Client: What is the starting design, and how does it sit?

Consultant: It is a nanobody against a DUF222 domain-containing protein from Nocardia.

Target: MALDITAELITSDITPEYARYFPTNQGGHWLLSWLPEIPLTREQAINGMVLDETLSDPHLTDTATAMELAAHRARTLGTTLAAVVIRLSIRILEREAPEPPTPIPPPMTPSQPPEPIPTP

Starting nanobody: QVQLQESGGGLVQSGGSLRLSCAASRNISFMFNAGWYRQAPGNQRELVASITLRGIRHYVDSVKGRFTISRDIAENTVYLQMNSLNPEDTAVYYCKGIFVDDFDVSLYWGKGTQVTVSS

A model of the two together, with the target as the first chain:
Amino acid sequence: MALDITAELITSDITPEYARYFPTNQGGHWLLSWLPEIPLTREQAINGMVLDETLSDPHLTDTATAMELAAHRARTLGTTLAAVVIRLSIRILEREAPEPPTPIPPPMTPSQPPEPIPTP
Amino acid sequence: QVQLQESGGGLVQSGGSLRLSCAASRNISFMFNAGWYRQAPGNQRELVASITLRGIRHYVDSVKGRFTISRDIAENTVYLQMNSLNPEDTAVYYCKGIFVDDFDVSLYWGKGTQVTVSS
Repeated sequence: MALDITAELITSDITPEYARYFPTNQGGHWLLSWLPEIPLTREQAINGMVLDETLSDPHLTDTATAMELAAHRARTLGTTLAAVVIRLSIRILEREAPEPPTPIPPPMTPSQPPEPIPTP
Repeated sequence: QVQLQESGGGLVQSGGSLRLSCAASRNISFMFNAGWYRQAPGNQRELVASITLRGIRHYVDSVKGRFTISRDIAENTVYLQMNSLNPEDTAVYYCKGIFVDDFDVSLYWGKGTQVTVSS
């Protein structure tokens, strides 16, 4: 598993989640696709993407150390590991089929977050 | 307290099949990642197969192509389909799961189920 990090986009080779940069007149911020309500620094966005990949690792059941590191990364985002797991689980359950490659949404203004996941 | 319960073990002839199930005893905790382990007498417990929240699977080489791990997220259950069994597969099989509630993420083991493959 690996992240692809550019100036405006962070993607993963194992998960459809991403982080995107939103410029503003005062610099800008990052948003995670699965945590769009919290404006983040670049380092926090990277931590959020690493966290998602960690939770997608089939060897996660083998080590408590990986769980503790994941909990630490969640705290750097201002949230808990439990909240992260619940949020990602909802996103997985709401996906019905393998997604075709979708265009990464272009950077949006700060007042227009990524499109929310439809609820049933 | 979350408790895991395995079922579906038993005695089977070589070449046969078994399907193991592992379910949480309490429905208020969500099982998001899970694995199956086995331990034969005199050996260390070893990973057999695991499955992530996203359905990413891993198998130890000795079971690849014969065993299939799967899950039912709505039923909070993980399965191990074991085909083409041979006597080397004889062991106690344990489920291990990662569970979440509103406050915590925890790892739990099941109590184990015996699988015996006769020649």

Numbering is sequential along each chain, not by an antibody scheme. All structures and binding outcomes here are predictions, not measurements.

The binder's CDR1 and CDR3 loops cover a largely hydrophobic helical surface that includes target Leu55, Met67 and Val85. CDR2 lies along target Ser56 to His59, and its Arg54 forms a salt bridge with target Asp52. This design is the reference until another is predicted to bind better.

Client: Is S50R/K96S a stronger binder than the reference, or a weaker one?

Consultant: Weaker, by prediction. In CDR2, Arg50 keeps the hydrogen bond to target Pro58's backbone, adds one to His59's and forms a salt bridge with Asp62. In CDR3, however, Ser96 loses lysine's packing and hydrogen bond with target Thr61, which may outweigh those gains.

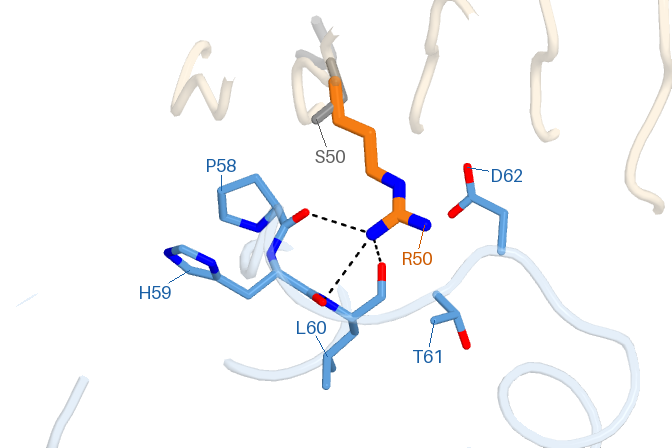
S50R beside target Pro58 to Asp62, with the old side chain gray, the new one orange and target residues blue. The close-ups each come from a single predicted structure, whose polar contacts are dashed; the discussion ignores those that don't recur across predictions.

Client: Would N33L/R57G be worth keeping?

Consultant: No, predicted binding declines sharply, with no reliable pose. Leucine cannot make the hydrogen bond from CDR1's Asn33 to target Leu55's backbone. Binder Arg57 only grazed the target, though glycine there could loosen CDR2.

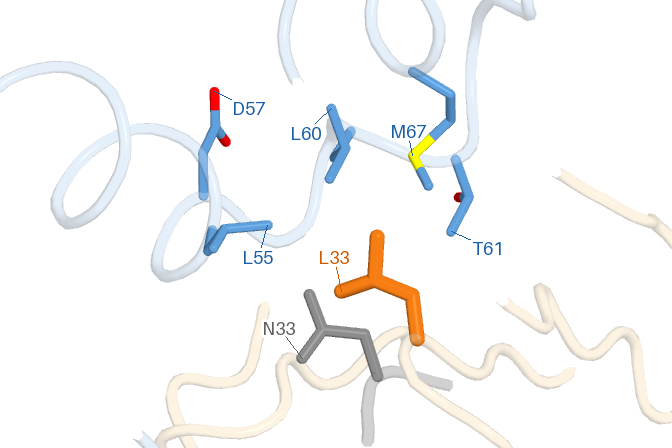
N33L with target Leu55, Leu60 and Thr61.

Client: Does T52I/L53V compromise binding?

Consultant: Yes, severely in the model, which cannot place the binder confidently. In CDR2, Thr52 rested on target Ser56 to Pro58, and Leu53 on Ser89 and Ile92. Isoleucine may suit that polar stretch poorly, or valine may be too short.

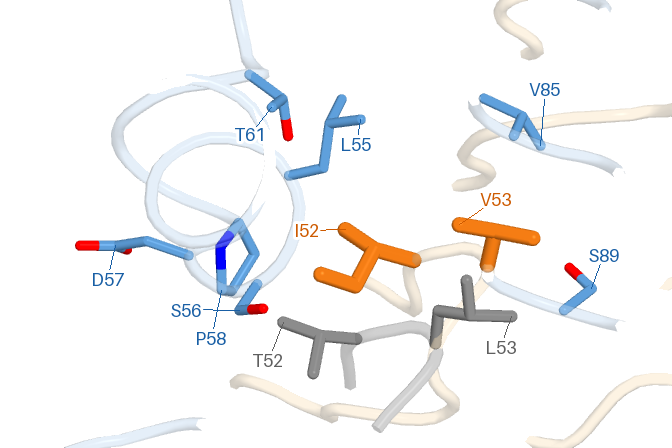
T52I/L53V with target Ser56 to Pro58 and Ser89.

Client: Is binding lower or higher after F32P/S50F?

Consultant: Far lower, as predicted, and the pose is uncertain. CDR1's Phe32 covered target Leu55, Leu60 and Val85. Proline removes that ring and constrains the backbone, while binder Phe50 lacks the hydroxyl that bonded to target Pro58.

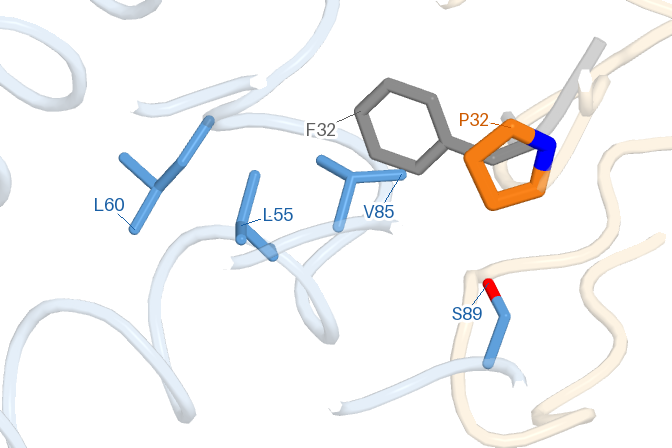
F32P with target Leu55, Leu60 and Val85.

Client: Which describes F32Y/S106G, stronger or weaker?

Consultant: Weaker in the model. Binder Tyr32 keeps target Leu55 and Val85 but loses Leu60, and hydrogen bonds from binder Tyr37 and Ser50 disappear. The added hydroxyl may fit this greasy patch badly. CDR3's position 106 has no lasting contact either way, but glycine could act through flexibility.

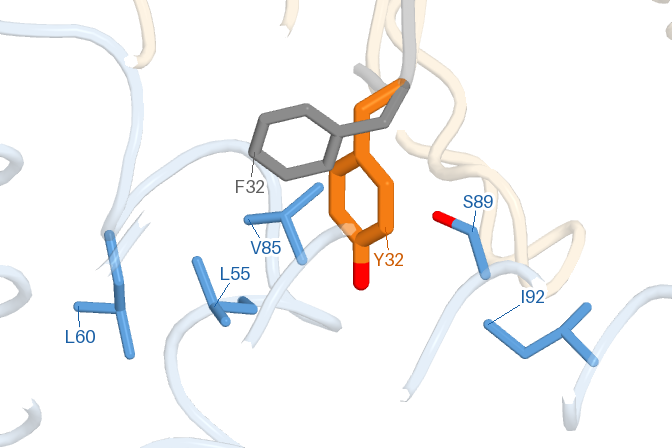
F32Y with target Leu55, Leu60 and Val85.

Client: Is F32M/H58L worth adopting?

Consultant: No, computed binding falls steeply. Binder Met32 also loses target Leu60, and neighbouring Asn33 loses its hydrogen bond. In CDR2, Leu58 touches target Pro58 and His59 as histidine did. A flexible chain may replace a flat ring poorly at either position.

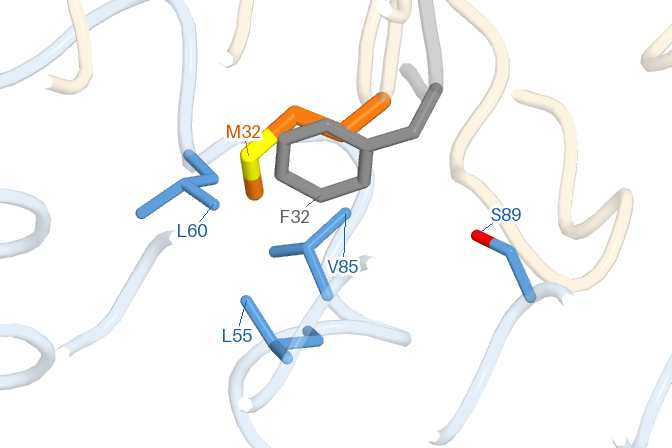
F32M with target Leu55, Leu60 and Val85.

Client: Does F32K/S50G hurt binding?

Consultant: Yes, the predicted loss is large, and no dependable pose emerges. Binder Lys32 would bring a charge to the hydrophobic patch, and Gly50 gives up serine's hydrogen bond to target Pro58. Either could be responsible.

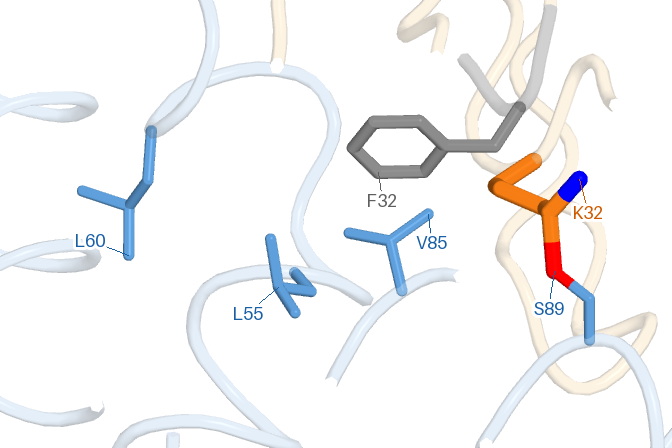
F32K with target Leu55, Leu60 and Val85.

Client: Where does R54E/D104E take binding, lower or higher?

Consultant: Much lower by prediction, without a trustworthy pose. Binder Arg54 paired with target Asp52, bonded to Ser56 and lay against Thr15 and Ile92. Glutamate would probably repel Asp52, even with target Arg95 nearby. CDR3's Asp104 hardly touched the target, making it the less likely cause.

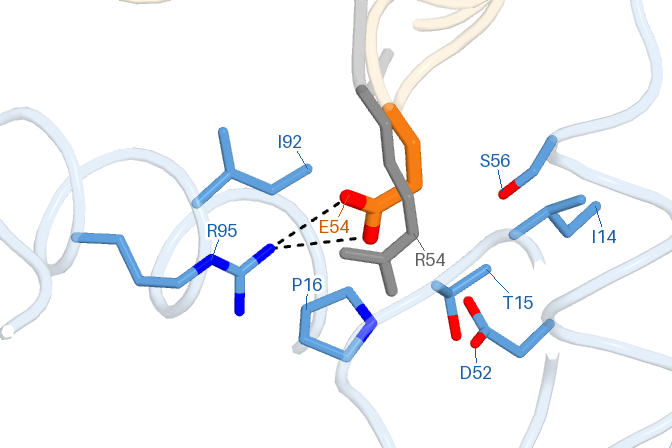
R54E with target Asp52, Ser56 and Arg95.

Client: Is A34Q/L107T stronger or weaker?

Consultant: Much weaker, the model says. CDR3's Leu107 lay against target Met67, and the smaller, polar threonine does not. CDR1's Gln34 loses alanine's faint touch on target Thr61. The pose shifts, bringing binder Phe32 onto Met67 but breaking hydrogen bonds from binder Asn33 and Tyr37.

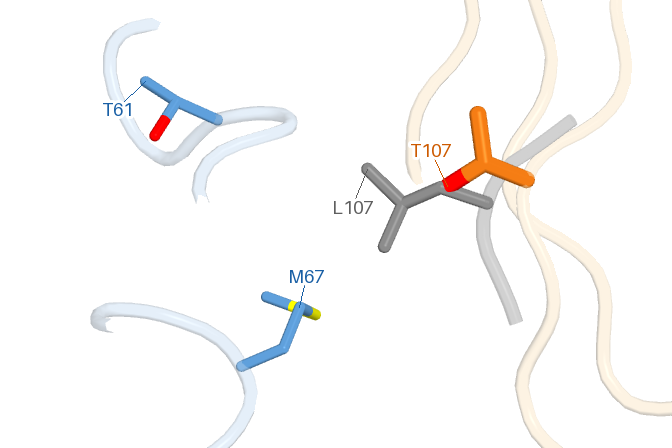
L107T with target Thr61 and Met67.

Client: Would N33H/I98F be worth keeping?

Consultant: Yes, predicted binding improves, so it becomes the reference. Binder His33 trades the bond to target Leu55 for hydrogen bonds to Thr61 and Asp62, and touches Met67. CDR3's Phe98 covers target Asp62, Thr63, Ala64 and Met67, where isoleucine met Leu60, Thr61 and Met67. Binder Phe32 switches from Leu55 to Met67, and binder Lys96 gains a salt bridge with target Asp62. Clustering rings around the methionine may be what helps, though neither mutation can be credited alone.

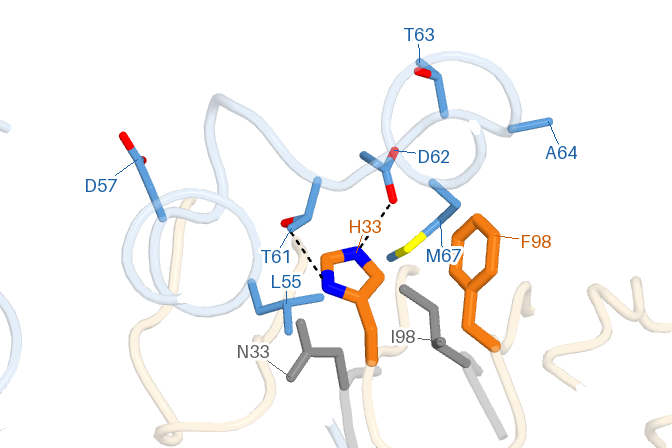
N33H/I98F with target Thr61 to Ala64 and Met67.

Client: Does F30M/R54V compromise this new reference?

Consultant: Yes, heavily, by prediction. Binder Val54 still touches target Ser56 and Ile92, but loses arginine's hydrogen bond and its salt bridges, by now to both Glu17 and Asp52. CDR1's Met30 keeps target Ser89 but loses Val85. As with glutamate, the missing positive charge is a plausible cause.

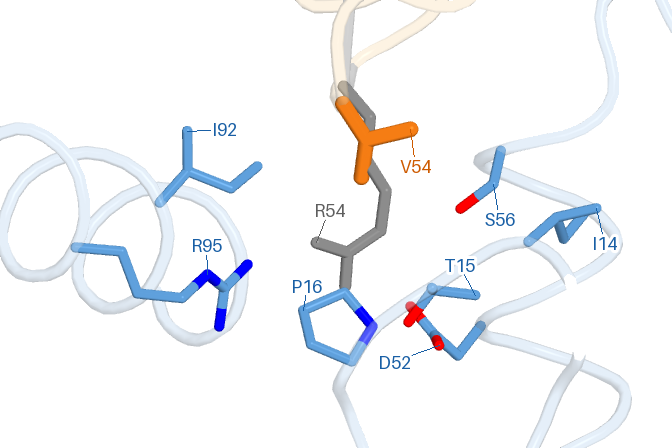
R54V with target Asp52, Ser56 and Ile92.

Client: Is binding lower or higher with F32M/D104G?

Consultant: Far lower in the model. Binder Met32 touches target Met67 and Val85 just as phenylalanine did, and Gly104 gives up only a marginal contact. Binder Tyr37 and Lys96 lose hydrogen bonds to target Asp62, while some packing appears elsewhere. The contacts do not readily explain so large a drop.

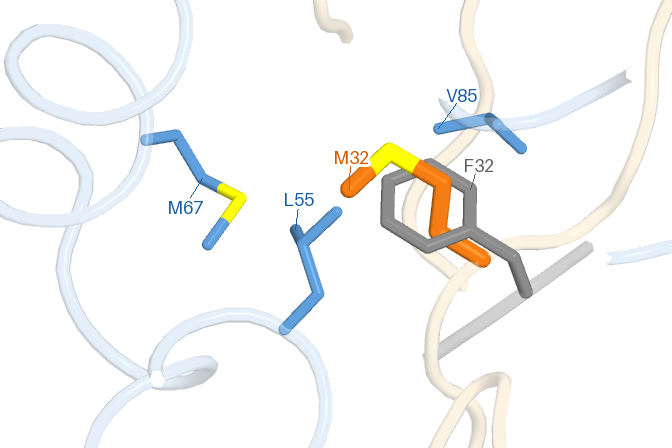
F32M with target Met67 and Val85.

Client: Which is H33N/F98L, stronger or weaker?

Consultant: Weaker, as computed. Binder Asn33 merely rests on target Thr61, without histidine's hydrogen bonds, and Leu98 keeps only target Met67. Binder Phe32 also leaves Met67, consistent with the rings supporting one another.

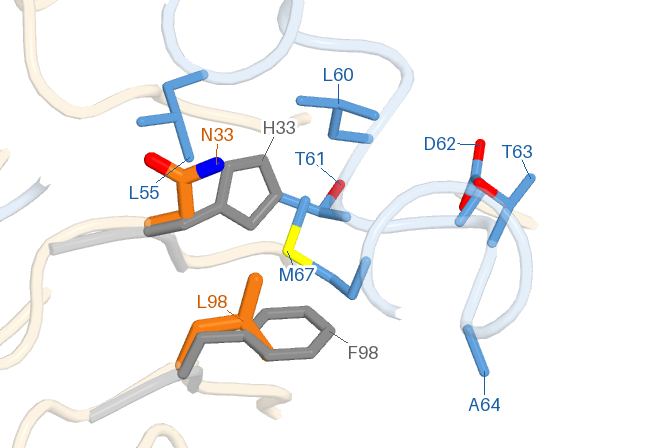
H33N/F98L with target Thr61 to Ala64 and Met67.

Client: Is H33R/F98S worth taking forward?

Consultant: No, predicted binding declines. Binder Arg33 hydrogen-bonds to the backbone of target Asp57 and Leu60, and Ser98 to Asp62, but neither touches Met67. Binder Leu107 returns to that methionine, yet this and the new bonds apparently cannot replace the rings' packing.

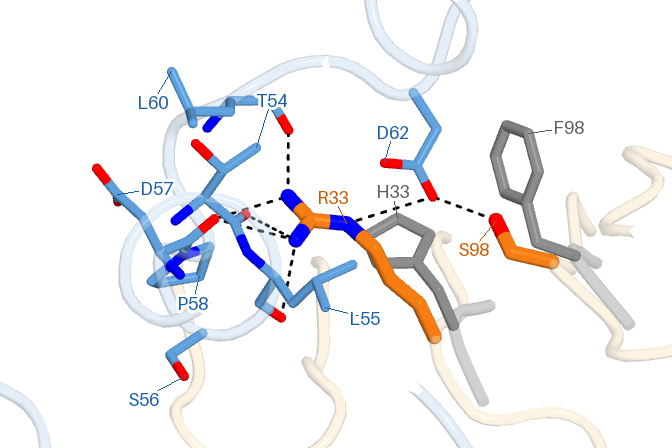
H33R/F98S with target Asp57, Leu60 and Asp62.

Client: Does T52N/I56F compromise binding?

Consultant: No, it is a predicted improvement and becomes the reference. In CDR2, Asn52 keeps threonine's hydrogen bond to target Ser56's backbone but leaves Asp57 and Pro58. Binder Phe56 retains isoleucine's contacts with target Ser56 and Pro58 and also reaches Ile14. That broader cover may explain the gain, although the mutations come together. Binder His33 moves from target Thr61 to Thr63, and binder Tyr37 loses its hydrogen bond.

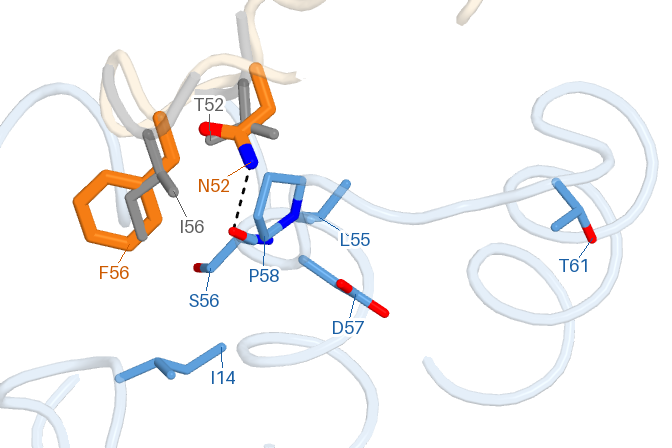
T52N/I56F with target Ile14, Ser56 and Pro58.

Client: Is binding lower or higher after F32Y/D104S?

Consultant: Far lower, by prediction. The pose shifts, with binder Tyr32 leaving target Met67 for Leu55 and Ile92 while keeping Val85. Binder His33 loses Met67 too. Binder Ser104 only brushes target Ala82, as aspartate did, so the tyrosine hydroxyl is the likelier disturbance.

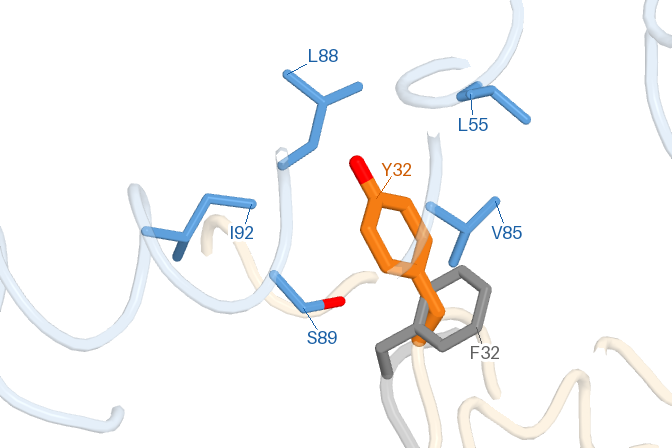
F32Y with target Leu55, Val85 and Ile92, the old binder laid onto the new pose.

Client: Which design is best overall?

Consultant: The one carrying N33H/T52N/I56F/I98F. It is predicted to bind far better than the start, with a confidently modelled interface.

Final nanobody: QVQLQESGGGLVQSGGSLRLSCAASRNISFMFHAGWYRQAPGNQRELVASINLRGFRHYVDSVKGRFTISRDIAENTVYLQMNSLNPEDTAVYYCKGFFVDDFDVSLYWGKGTQVTVSS

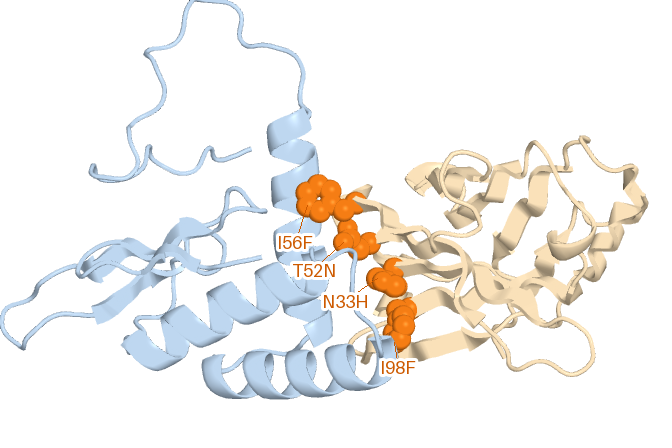
The whole final complex, target pale blue and binder pale orange, with side chains that differ from the start as orange spheres.

Client: What does this target want from a binder?

Consultant: The predictions favor rings at binder positions 32, 33 and 98 around target Met67, with Phe30, Leu53, Val100 and Val105 adding hydrophobic cover from target Leu81 to Ile92. In CDR2 they favor Arg54 beside target Glu17 and Asp52, a small hydrogen-bonding residue at 52 facing target Ser56, and Phe56 and His58 against target Pro58.

They argue against replacing binder Phe32, even with tyrosine, removing the positive charge at 54, or trading ring packing for polar contacts. Since every design pairs two mutations, these single-position preferences remain inferences.